The target was a DNA alkylation repair enzyme from Sphingobacterium.

Target sequence: MSEKTEDKFKEALMHFGASDLNEEILKVVSLDQLLQWSIEEKNPRLCFRSAWAMEHILLQNPSLFKCIYERLIINYKDLFNWSSLRSYTKLLMWMLSNSNTSITLSEKEKEMIMEKSFAIIDQSDCPVAVKVNAFDILFRLIPTYDWIGKELKLIIELSLEKENTPALRSRGTYILKRLSKLELK

Starting binder sequence: MSEYEFEFEDELKILKMADRALSRVLGDKEKAKDLLDFIAEYNADIFFFYQIYKVAEESDSGNVESYLEKLKKEVEPEEFKKIKEELKKIL

Predicted starting complex, target first:
């Protein structure tokens, strides 16, 4: 792909709006290209736009996950851009949810997800949207790592003492309720 | 479990509704796109998108001042400042 052609596709990606977040974007840029650009952290705007487009395309077309999920996990492990991480955490939530009936994550893949999710929620500048997504991710990993439950409960309780956003209240208290049910077993 | 899946679908629906409502209030699809792009890059959660949508739905067509007055009452002061500053650039 020539530099001029690549620049044209990057420019097109910058102009779609929220109502254009669907598979029609794939007529202009490939899913592989979105994956590559979603971690191009030297260009934060491109990083954000690519991840956001990819997020909604995949959530609307879940069969596409099978083609790229291994790369999503590797990218997640190494990614630092918060806007891209918001999209990546949403995709990982789907992969760990009951909606995913086709992909089985390996033990190594789950370990990478778990370690990164703890690392990002420990950062003082972690945005609330990313944080609550990571709480969900960690909760869904409890069947694999039962020790997460106690750690996650403490983290959420401390977060609720320090912060009072609608996202944290709703998502945090919901997870605390689910954790309480697991502890009785 | 279903609550998490519901939130996936709700965000997309809310984004589309917010895009439409903001387009009406701002009088311009591109301005609505620019504002929603900013909010998404700012790492807004689903509840903030919902607040943006609800205030816009309750506001008159083309009446940005009324929208800002109502939004100020509904969102945290820091978030309101960011939206107001971005709208100044967009408008």
């Amino acid at each position: 792909m020539s530099e001029k052609t690549e620049d044209k596709f990057k420019e097109a990606l910058m102009h779609f709006g929220a109502s254009d977040l669907n598979e029609e974007i794939l007529k202009v840029v490939s899913l592989d290209q979105l994956l590559q650009w979603s971690i191009e952290e030297k260009n934060p705007r491109l990083c954000f736009r690519s991840a956001w487009a990819m997020e909604h395309i995949l959530l609307q077309n879940p069969s596409l996950f099978k083609c790229i999920y291994e790369r999503l996990i590797i990218n997640y492990k190494d990614l630092f851009n918060w806007s891209s991480l918001r999209s990546y955490t949403k995709l990982l939530m789907w992969m760990l949810s009951n909606s995913n009936t086709s992909i089985t994550l390996s033990e190594k893949e789950k370990e990478m997800i778990m370690e990164k999710s703890f690392a990002i929620i420990d950062q003082s500048d972690c945005p609330v949207a990313v944080k609550v997504n990571a709480f969900d991710i960690l909760f869904r990993l409890i069947p694999t790592y039962d020790w997460i439950g106690k750690e996650l409960k403490l983290i959420i309780e401390l977060s609720l003492e320090k912060e009072n956003t609608p996202a944290l209240r709703s998502r945090g208290t919901y997870i605390l309720k689910r954790l309480s049910k697991l502890e009785l077993k | 479990m279903s609550e998490y899946e519901f939130e996936f679908e709700d965000e997309l629906k809310i984004l589309k509704m917010a895009d439409r409502a903001l387009s009406r209030v701002l009088g311009d699809k591109e301005k609505a796109k620019d504002l929603l792009d900013f909010i998404a890059e700012y790492n807004a959660d689903i509840f903030f998108f919902y607040q943006i949508y609800k205030v816009a739905e309750e506001s008159d067509s083309g009446n940005v001042e009324s929208y800002l007055e109502k939004l100020k009452k509904e969102v945290e002061p820091e978030e309101f400042k960011k939206i107001k500053e971005e709208l100044k650039k967009i408008l």

Every structure and effect reported here was predicted by computation rather than measured.

The first trial introduced Ala44Glu into the starting binder, which served as the template. In terms of predicted binding, this was a large step backward. Ala44 lay in the loop after the binder's second helix, where its backbone formed a hydrogen bond with target Arg86. The glutamate variant could not be placed reliably on the target. Although an acid might seem a natural partner for arginine, this closely fitted loop probably lacked room for a long, charged side chain.

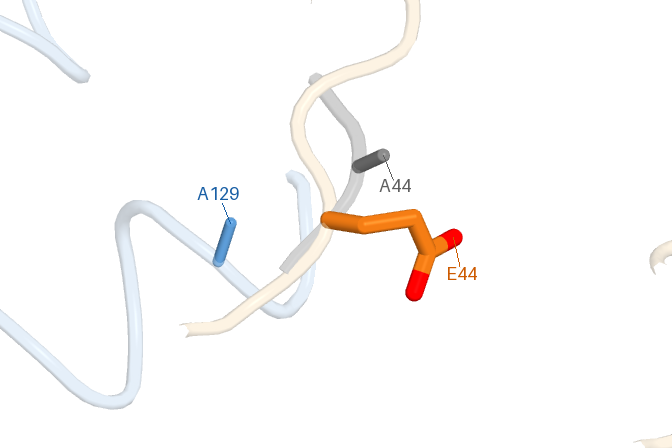
Ala44Glu is shown near target Ala129, with the old side chain in gray, the new one in orange and the target's residues in blue. Only one of the repeated predictions is pictured each time, with dashes for its possible hydrogen bonds; the description keeps to bonds found in a majority of the models.

The second trial combined Phe8Leu and Leu15Gly, and the variant was predicted to bind much less strongly than the template. Phe8, in the binder's N-terminal loop, had rested against target Met93 and Trp94, while Leu15, in its first helix, had covered target Trp52. No dependable complex emerged. Both substitutions removed nonpolar surface, and glycine also tends to destabilize helices, so either could have been responsible.

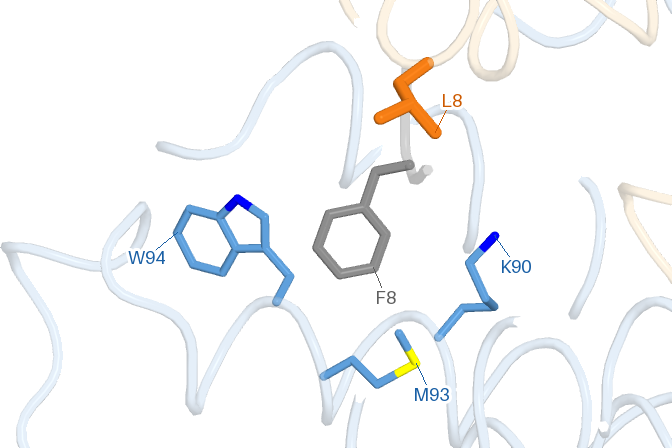
Phe8Leu is shown with target Lys90, Met93 and Trp94, with the variant laid onto the template's pose.

With Phe8Trp and Asp45Ala, in the third trial, predicted binding worsened sharply. The binder's position became uncertain, leaving no new contacts to interpret. Tryptophan preserved the aromatic character of position 8 but may have been too bulky beside target Met93 and Trp94. Alanine, meanwhile, removed the charge and some of the reach of Asp45, a loop residue that had touched target Ala129 and Ala167.

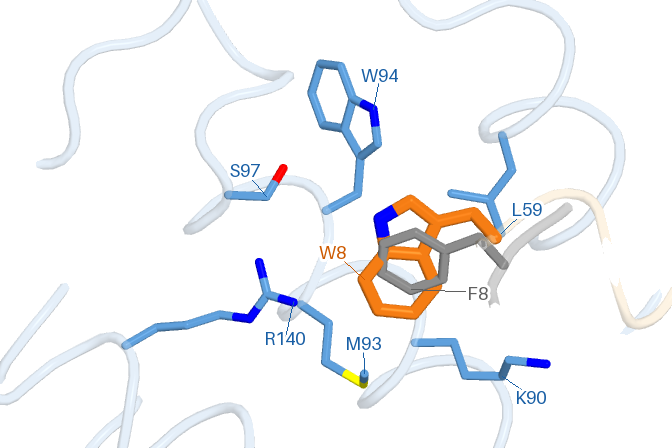
Phe8Trp is shown among target Leu59, Lys90, Met93, Trp94, Ser97 and Arg140.

Upon Leu36Phe and Glu41Thr, in the fourth trial, the complex was expected to form far less readily. Both positions lay in the binder's second helix. Leu36 had only grazed target Ala18 and Trp52, whereas Glu41 had formed a salt bridge with target Arg45, leaned on Phe48 and made a backbone hydrogen bond with Ser83. Threonine could not supply that salt bridge, a plausible reason why no convincing arrangement was found, although crowding by the new phenylalanine was also possible.

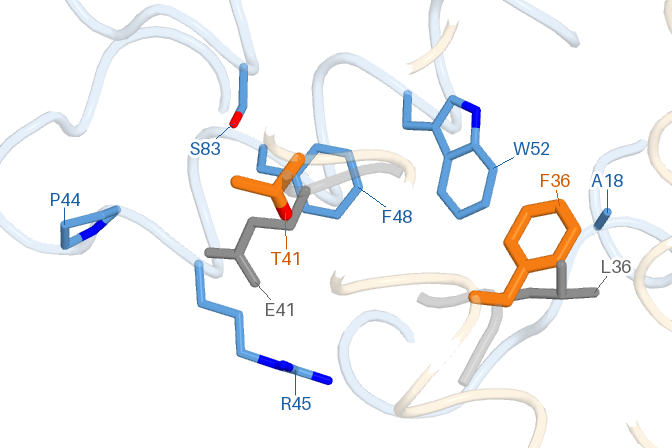
Glu41Thr and Leu36Phe are shown with target Ala18, Pro44, Arg45, Phe48, Trp52 and Ser83.

In the fifth trial, grafting Glu11Gln and Asn43Tyr onto the template greatly loosened its predicted grip. Glu11, in the first helix, had formed salt bridges with target Arg86 and Lys90 while lying close to the like charge of target Glu55. The binder's loop residue Asn43 had hydrogen-bonded to the backbone of target Trp82 and fitted against Trp82, Arg86 and Pro127. The variant had no well-defined binding mode. Glutamine would have relieved the repulsion at the cost of the salt bridges, and tyrosine may have overfilled the space occupied by asparagine.

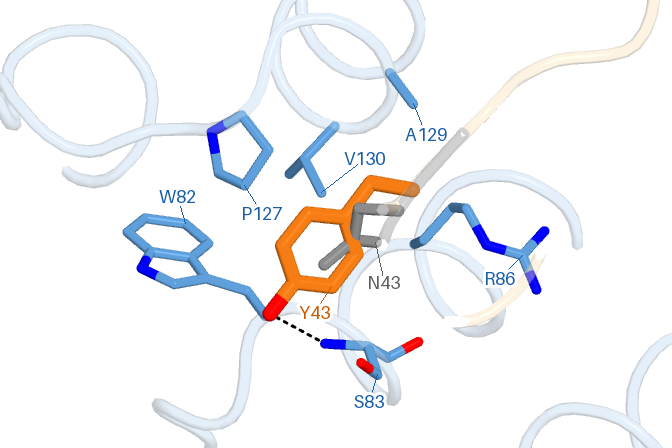
Asn43Tyr is shown with target Trp82, Ser83, Arg86, Pro127, Ala129 and Val130.

The binder with Leu36Thr and Ala44Gln, from the sixth trial, was a much weaker predicted hit than the template. Its placement was too uncertain to show whether the backbone bond from position 44 to target Arg86 survived. Since glutamine is uncharged but similar in size to glutamate, the result agreed with a size limit there. However, threonine at the marginal position 36 could also have contributed by weakening the second helix.

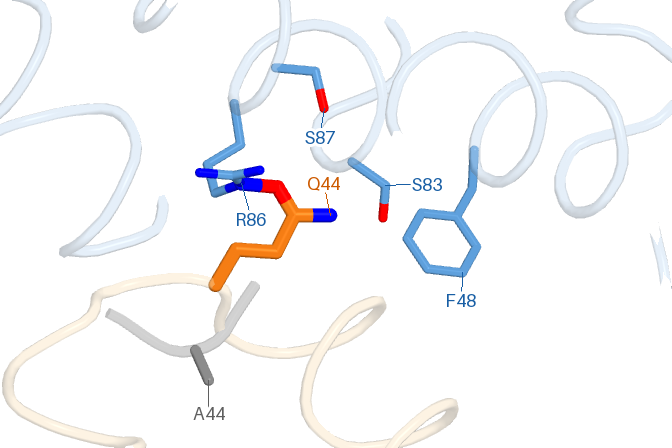
Ala44Gln is shown with target Phe48, Ser83, Arg86 and Ser87.

The seventh trial paired Lys33Phe with Asp37Leu in the second helix, and in terms of predicted binding it was a step backward. Lys33 had lain along target His15, Phe16 and Gly17, and Asp37 had formed salt bridges with target Arg45 and Arg49. In the variant, Phe33 spread over target Phe16, Gly17, Ala18, Leu21, Arg49 and Trp52, while Leu37 met Phe48, Arg49 and Trp52.

The binder also shifted. Its Asp19 gained a hydrogen bond to the backbone of target Ala18 and its Lys29 paired with target Asp20, but its Ala40 left target Phe48 and Trp52. The added nonpolar contact apparently did not compensate for the lost arginine pairing and the displaced helix.

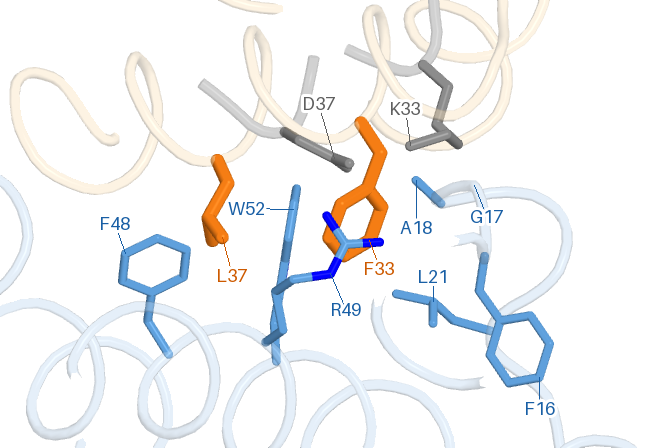
Lys33Phe and Asp37Leu are shown with target Phe16, Gly17, Ala18, Leu21, Phe48, Arg49 and Trp52.

The Ile46Pro variant of the eighth trial seemed, by prediction, to bind less strongly than the template. Neither side chain at this position in the third helix made lasting contact with the target. Nevertheless, binder Asp45 lost touch with target Ala167, and binder Lys33 with target His15. The effect was presumably indirect, with proline constraining the backbone beside the binding loop or disturbing the binder's own packing.

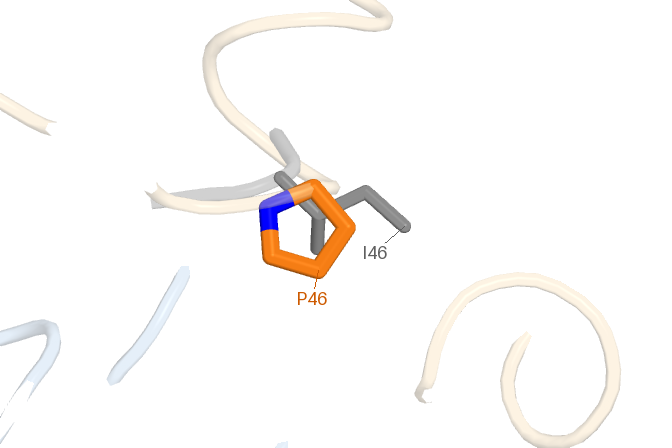
Ile46Pro is shown with no target residue close enough to be drawn.

With Leu12Glu and Glu41Lys, in the ninth trial, computed binding worsened severely. Leu12, in the first helix, had nestled against target His56 and Gln60, and glutamate put a charge into that contact. Lysine at position 41 would have turned the attraction to target Arg45 into repulsion. Either change might explain why the variant found no settled position.

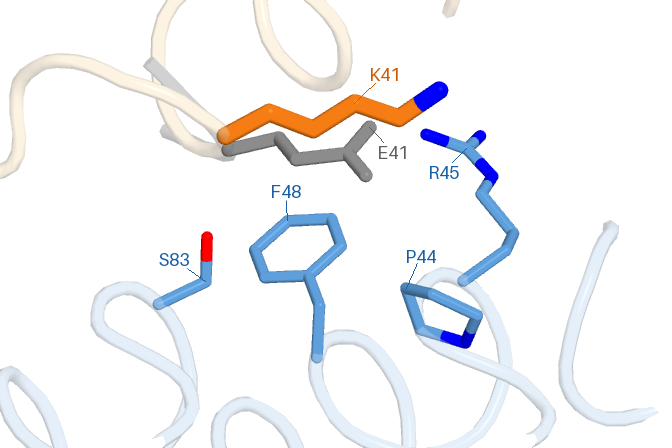
Glu41Lys is shown with target Pro44, Arg45, Phe48 and Ser83, with the variant laid onto the template's pose.

Upon Ala40Leu and Glu41Val, in the tenth trial, the complex was predicted to form much less readily, and its geometry was unresolved. The small Ala40 had sat against target Phe48 and Trp52, where leucine may have held the second helix away from the rings. Valine, like threonine and lysine before it, could not pair with target Arg45. The pattern suggested a need for an acid at position 41, although that position was never changed alone.

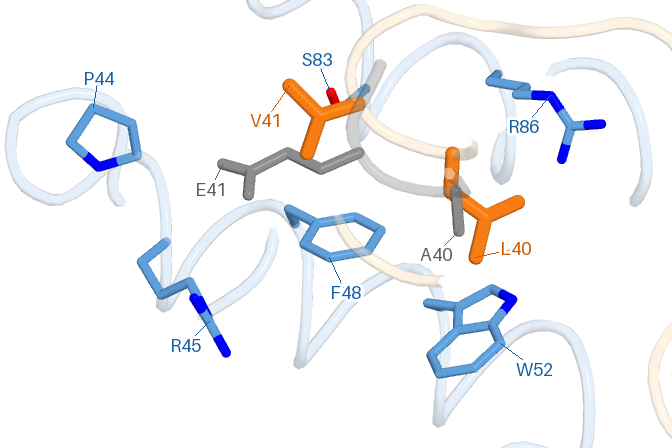
Ala40Leu and Glu41Val are shown with target Pro44, Arg45, Phe48, Trp52, Ser83 and Arg86.

In the eleventh trial, grafting Phe8Ile and Asp19Leu onto the template markedly loosened its modelled grip. No trustworthy complex was obtained. Isoleucine lacked the flat ring that had met target Met93 and Trp94, and leucine could not reproduce the hydrogen bond from Asp19, in the first helix, to target Ser19. The two losses could not be separated.

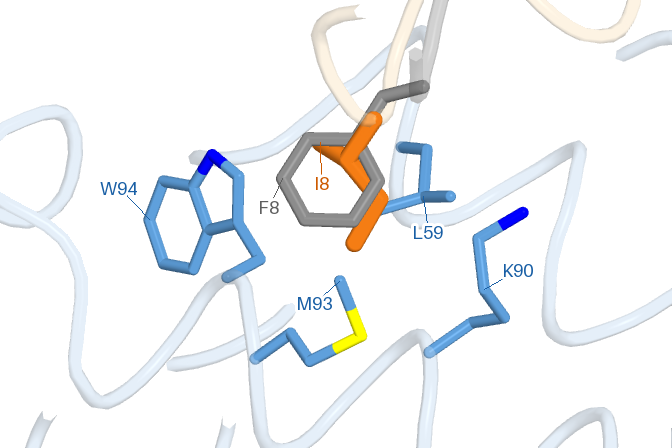
Phe8Ile is shown with target Leu59, Lys90, Met93 and Trp94.

The binder with Lys16Ile, from the twelfth trial, was a stronger predicted hit than the template. Lys16, in the first helix, had made no persistent contact, whereas isoleucine settled against target Ser19. Binder Leu12 now reached target Leu21, and binder Ala44 touched target Arg86. In exchange, binder Asp19 lost its hydrogen bond to target Ser19, and binder Asn43 no longer lay against target Trp82 and Arg86. A compact nonpolar side chain probably seated this helix better than a flexible, charged one. This variant became the template.

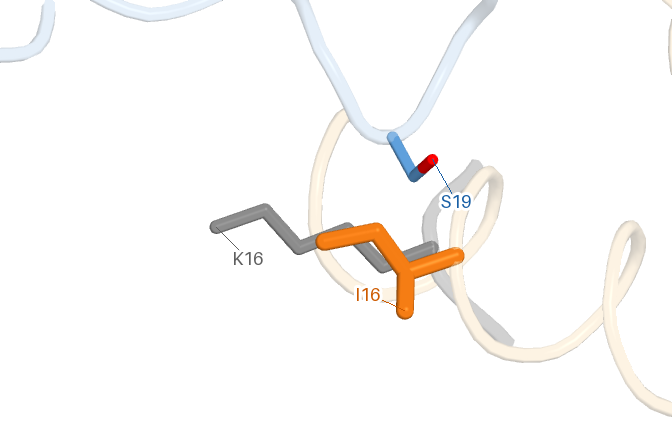
Lys16Ile is shown beside target Ser19.

The thirteenth trial added Leu15Phe and Asp45Phe, which in terms of predicted binding was a large step backward from the new template. Leu15 had covered target Trp52, and Asp45 had fitted against target Ala129 and Ala167. Rings at these positions might have offered more nonpolar surface, but the variant could not be positioned with confidence. One or both were probably a poor fit, and position 45 had again lost its charge.

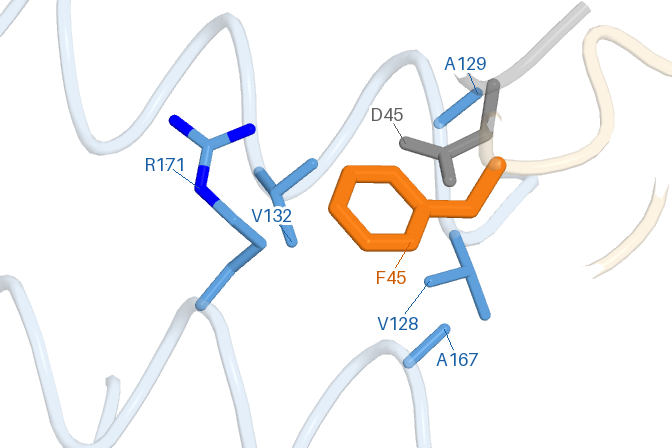
Asp45Phe is shown with target Val128, Ala129, Val132, Ala167 and Arg171.

The variant with Lys33Val and Asp45Glu, in the fourteenth trial, was expected to bind far less strongly than the template. Lys33 had touched target Gly17, which the shorter valine, a poorer helix former, may have failed to reach. Glutamate kept the charge at position 45 but lengthened the side chain beside target Ala129 and Ala167. With no reliable structure, the cause remained open, but retaining that charge was not enough to preserve predicted binding in this pair.

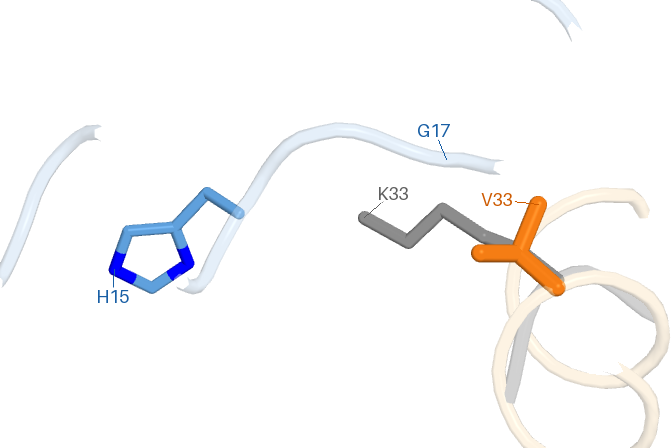
Lys33Val is shown with target His15 and Gly17, with the variant laid onto the template's pose.

With Ala44Gly and Phe47Ile, in the fifteenth trial, predicted binding improved. Gly44 gave up alanine's packing against target Arg86 but kept the backbone hydrogen bond. In the third helix, Phe47 had lain against target Ala167, Ser170 and Arg171, whereas Ile47 met Pro166, Ala167 and Ser170. Binder Leu12 also regained contact with target His56. The smaller residues may have let the loop and helix settle more comfortably, consistent with the results for larger side chains at position 44, but neither could be credited alone. Both were carried into the template.

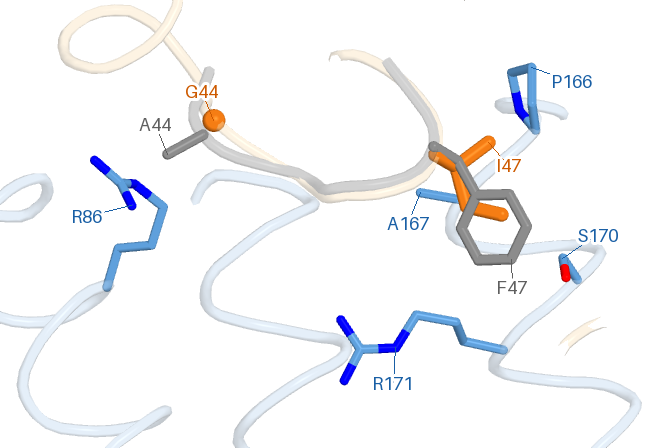
Phe47Ile and Ala44Gly are shown with target Arg86, Pro166, Ala167, Ser170 and Arg171.

Upon Asp19Glu and Glu76Thr, in the sixteenth trial, the complex was predicted to form more readily. Asp19 had by then only brushed target Ala18. The longer Glu19 lay against that residue and hydrogen-bonded to target Ser19, including its backbone. In a binder loop, Thr76 touched target Thr165 where Glu76 had touched Pro166, and binder Glu5 gained contact with target Tyr174. Glutamate's extra reach offered a plausible explanation, as it supplied polar bonding that leucine could not, although the share due to Thr76 was unknown. Both substitutions were retained.

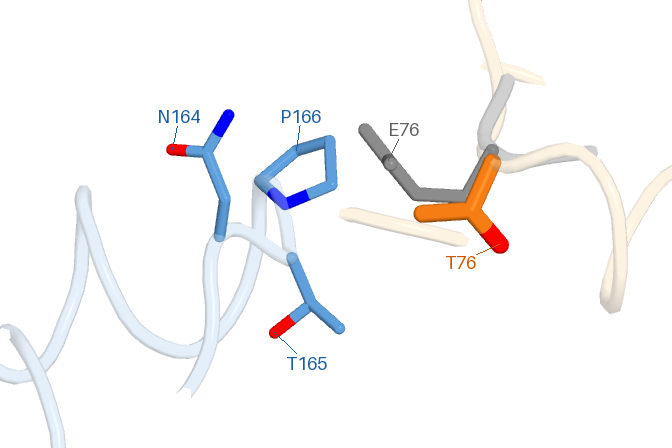
Glu76Thr is shown with target Asn164, Thr165 and Pro166.

The best design overall thus carried Lys16Ile, Asp19Glu, Ala44Gly, Phe47Ile and Glu76Thr. It was predicted to bind far better than the starting binder, with a confidently modelled interface.

Final binder sequence: MSEYEFEFEDELKILIMAERALSRVLGDKEKAKDLLDFIAEYNGDIIFFYQIYKVAEESDSGNVESYLEKLKKEVTPEEFKKIKEELKKIL

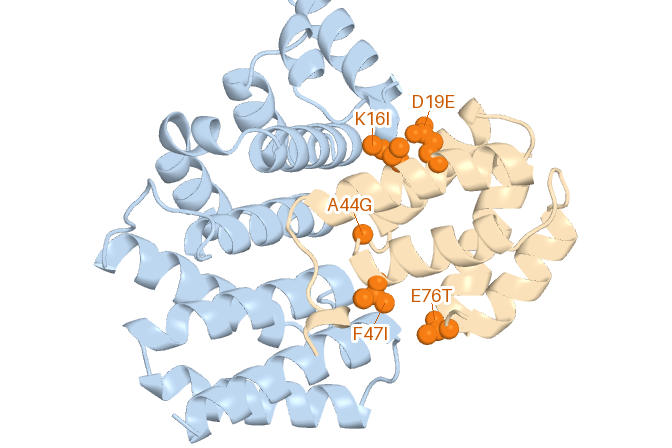
The whole final complex is shown with the target in pale blue, the binder in pale orange and the side chains that differ from the start as orange spheres.

Taken together, the predictions favored a binder with closely sized nonpolar side chains and acids facing the target's basic residues. In the final model, binder Phe8 lay against target Leu59, Met93, Trp94 and Ser97, binder Leu12 against target Leu21, His56 and Gln60, and binder Leu15 and Ala40 against target Trp52, with Ala40 also meeting Phe48. Binder Glu11 paired with target Arg86 and Lys90, Asp37 with target Arg45 and Arg49, Glu41 with target Arg45, and Asp45 with target Arg171. Every variant that altered one of these binder residues was predicted to bind less well, although each carried a second substitution, so the individual requirements remained inferences.

Around these positions, the predictions favored isoleucine at 16 and a long hydrogen-bonding side chain at 19, both facing target Ser19. They also favored a very small residue at 44, whose backbone bonded to target Arg86, together with a compact nonpolar residue at 47 against target Pro166, Ala167 and Ser170. They argued against long side chains at 44, proline at 46, added bulk at close contacts and the exchange of salt bridges for nonpolar surface.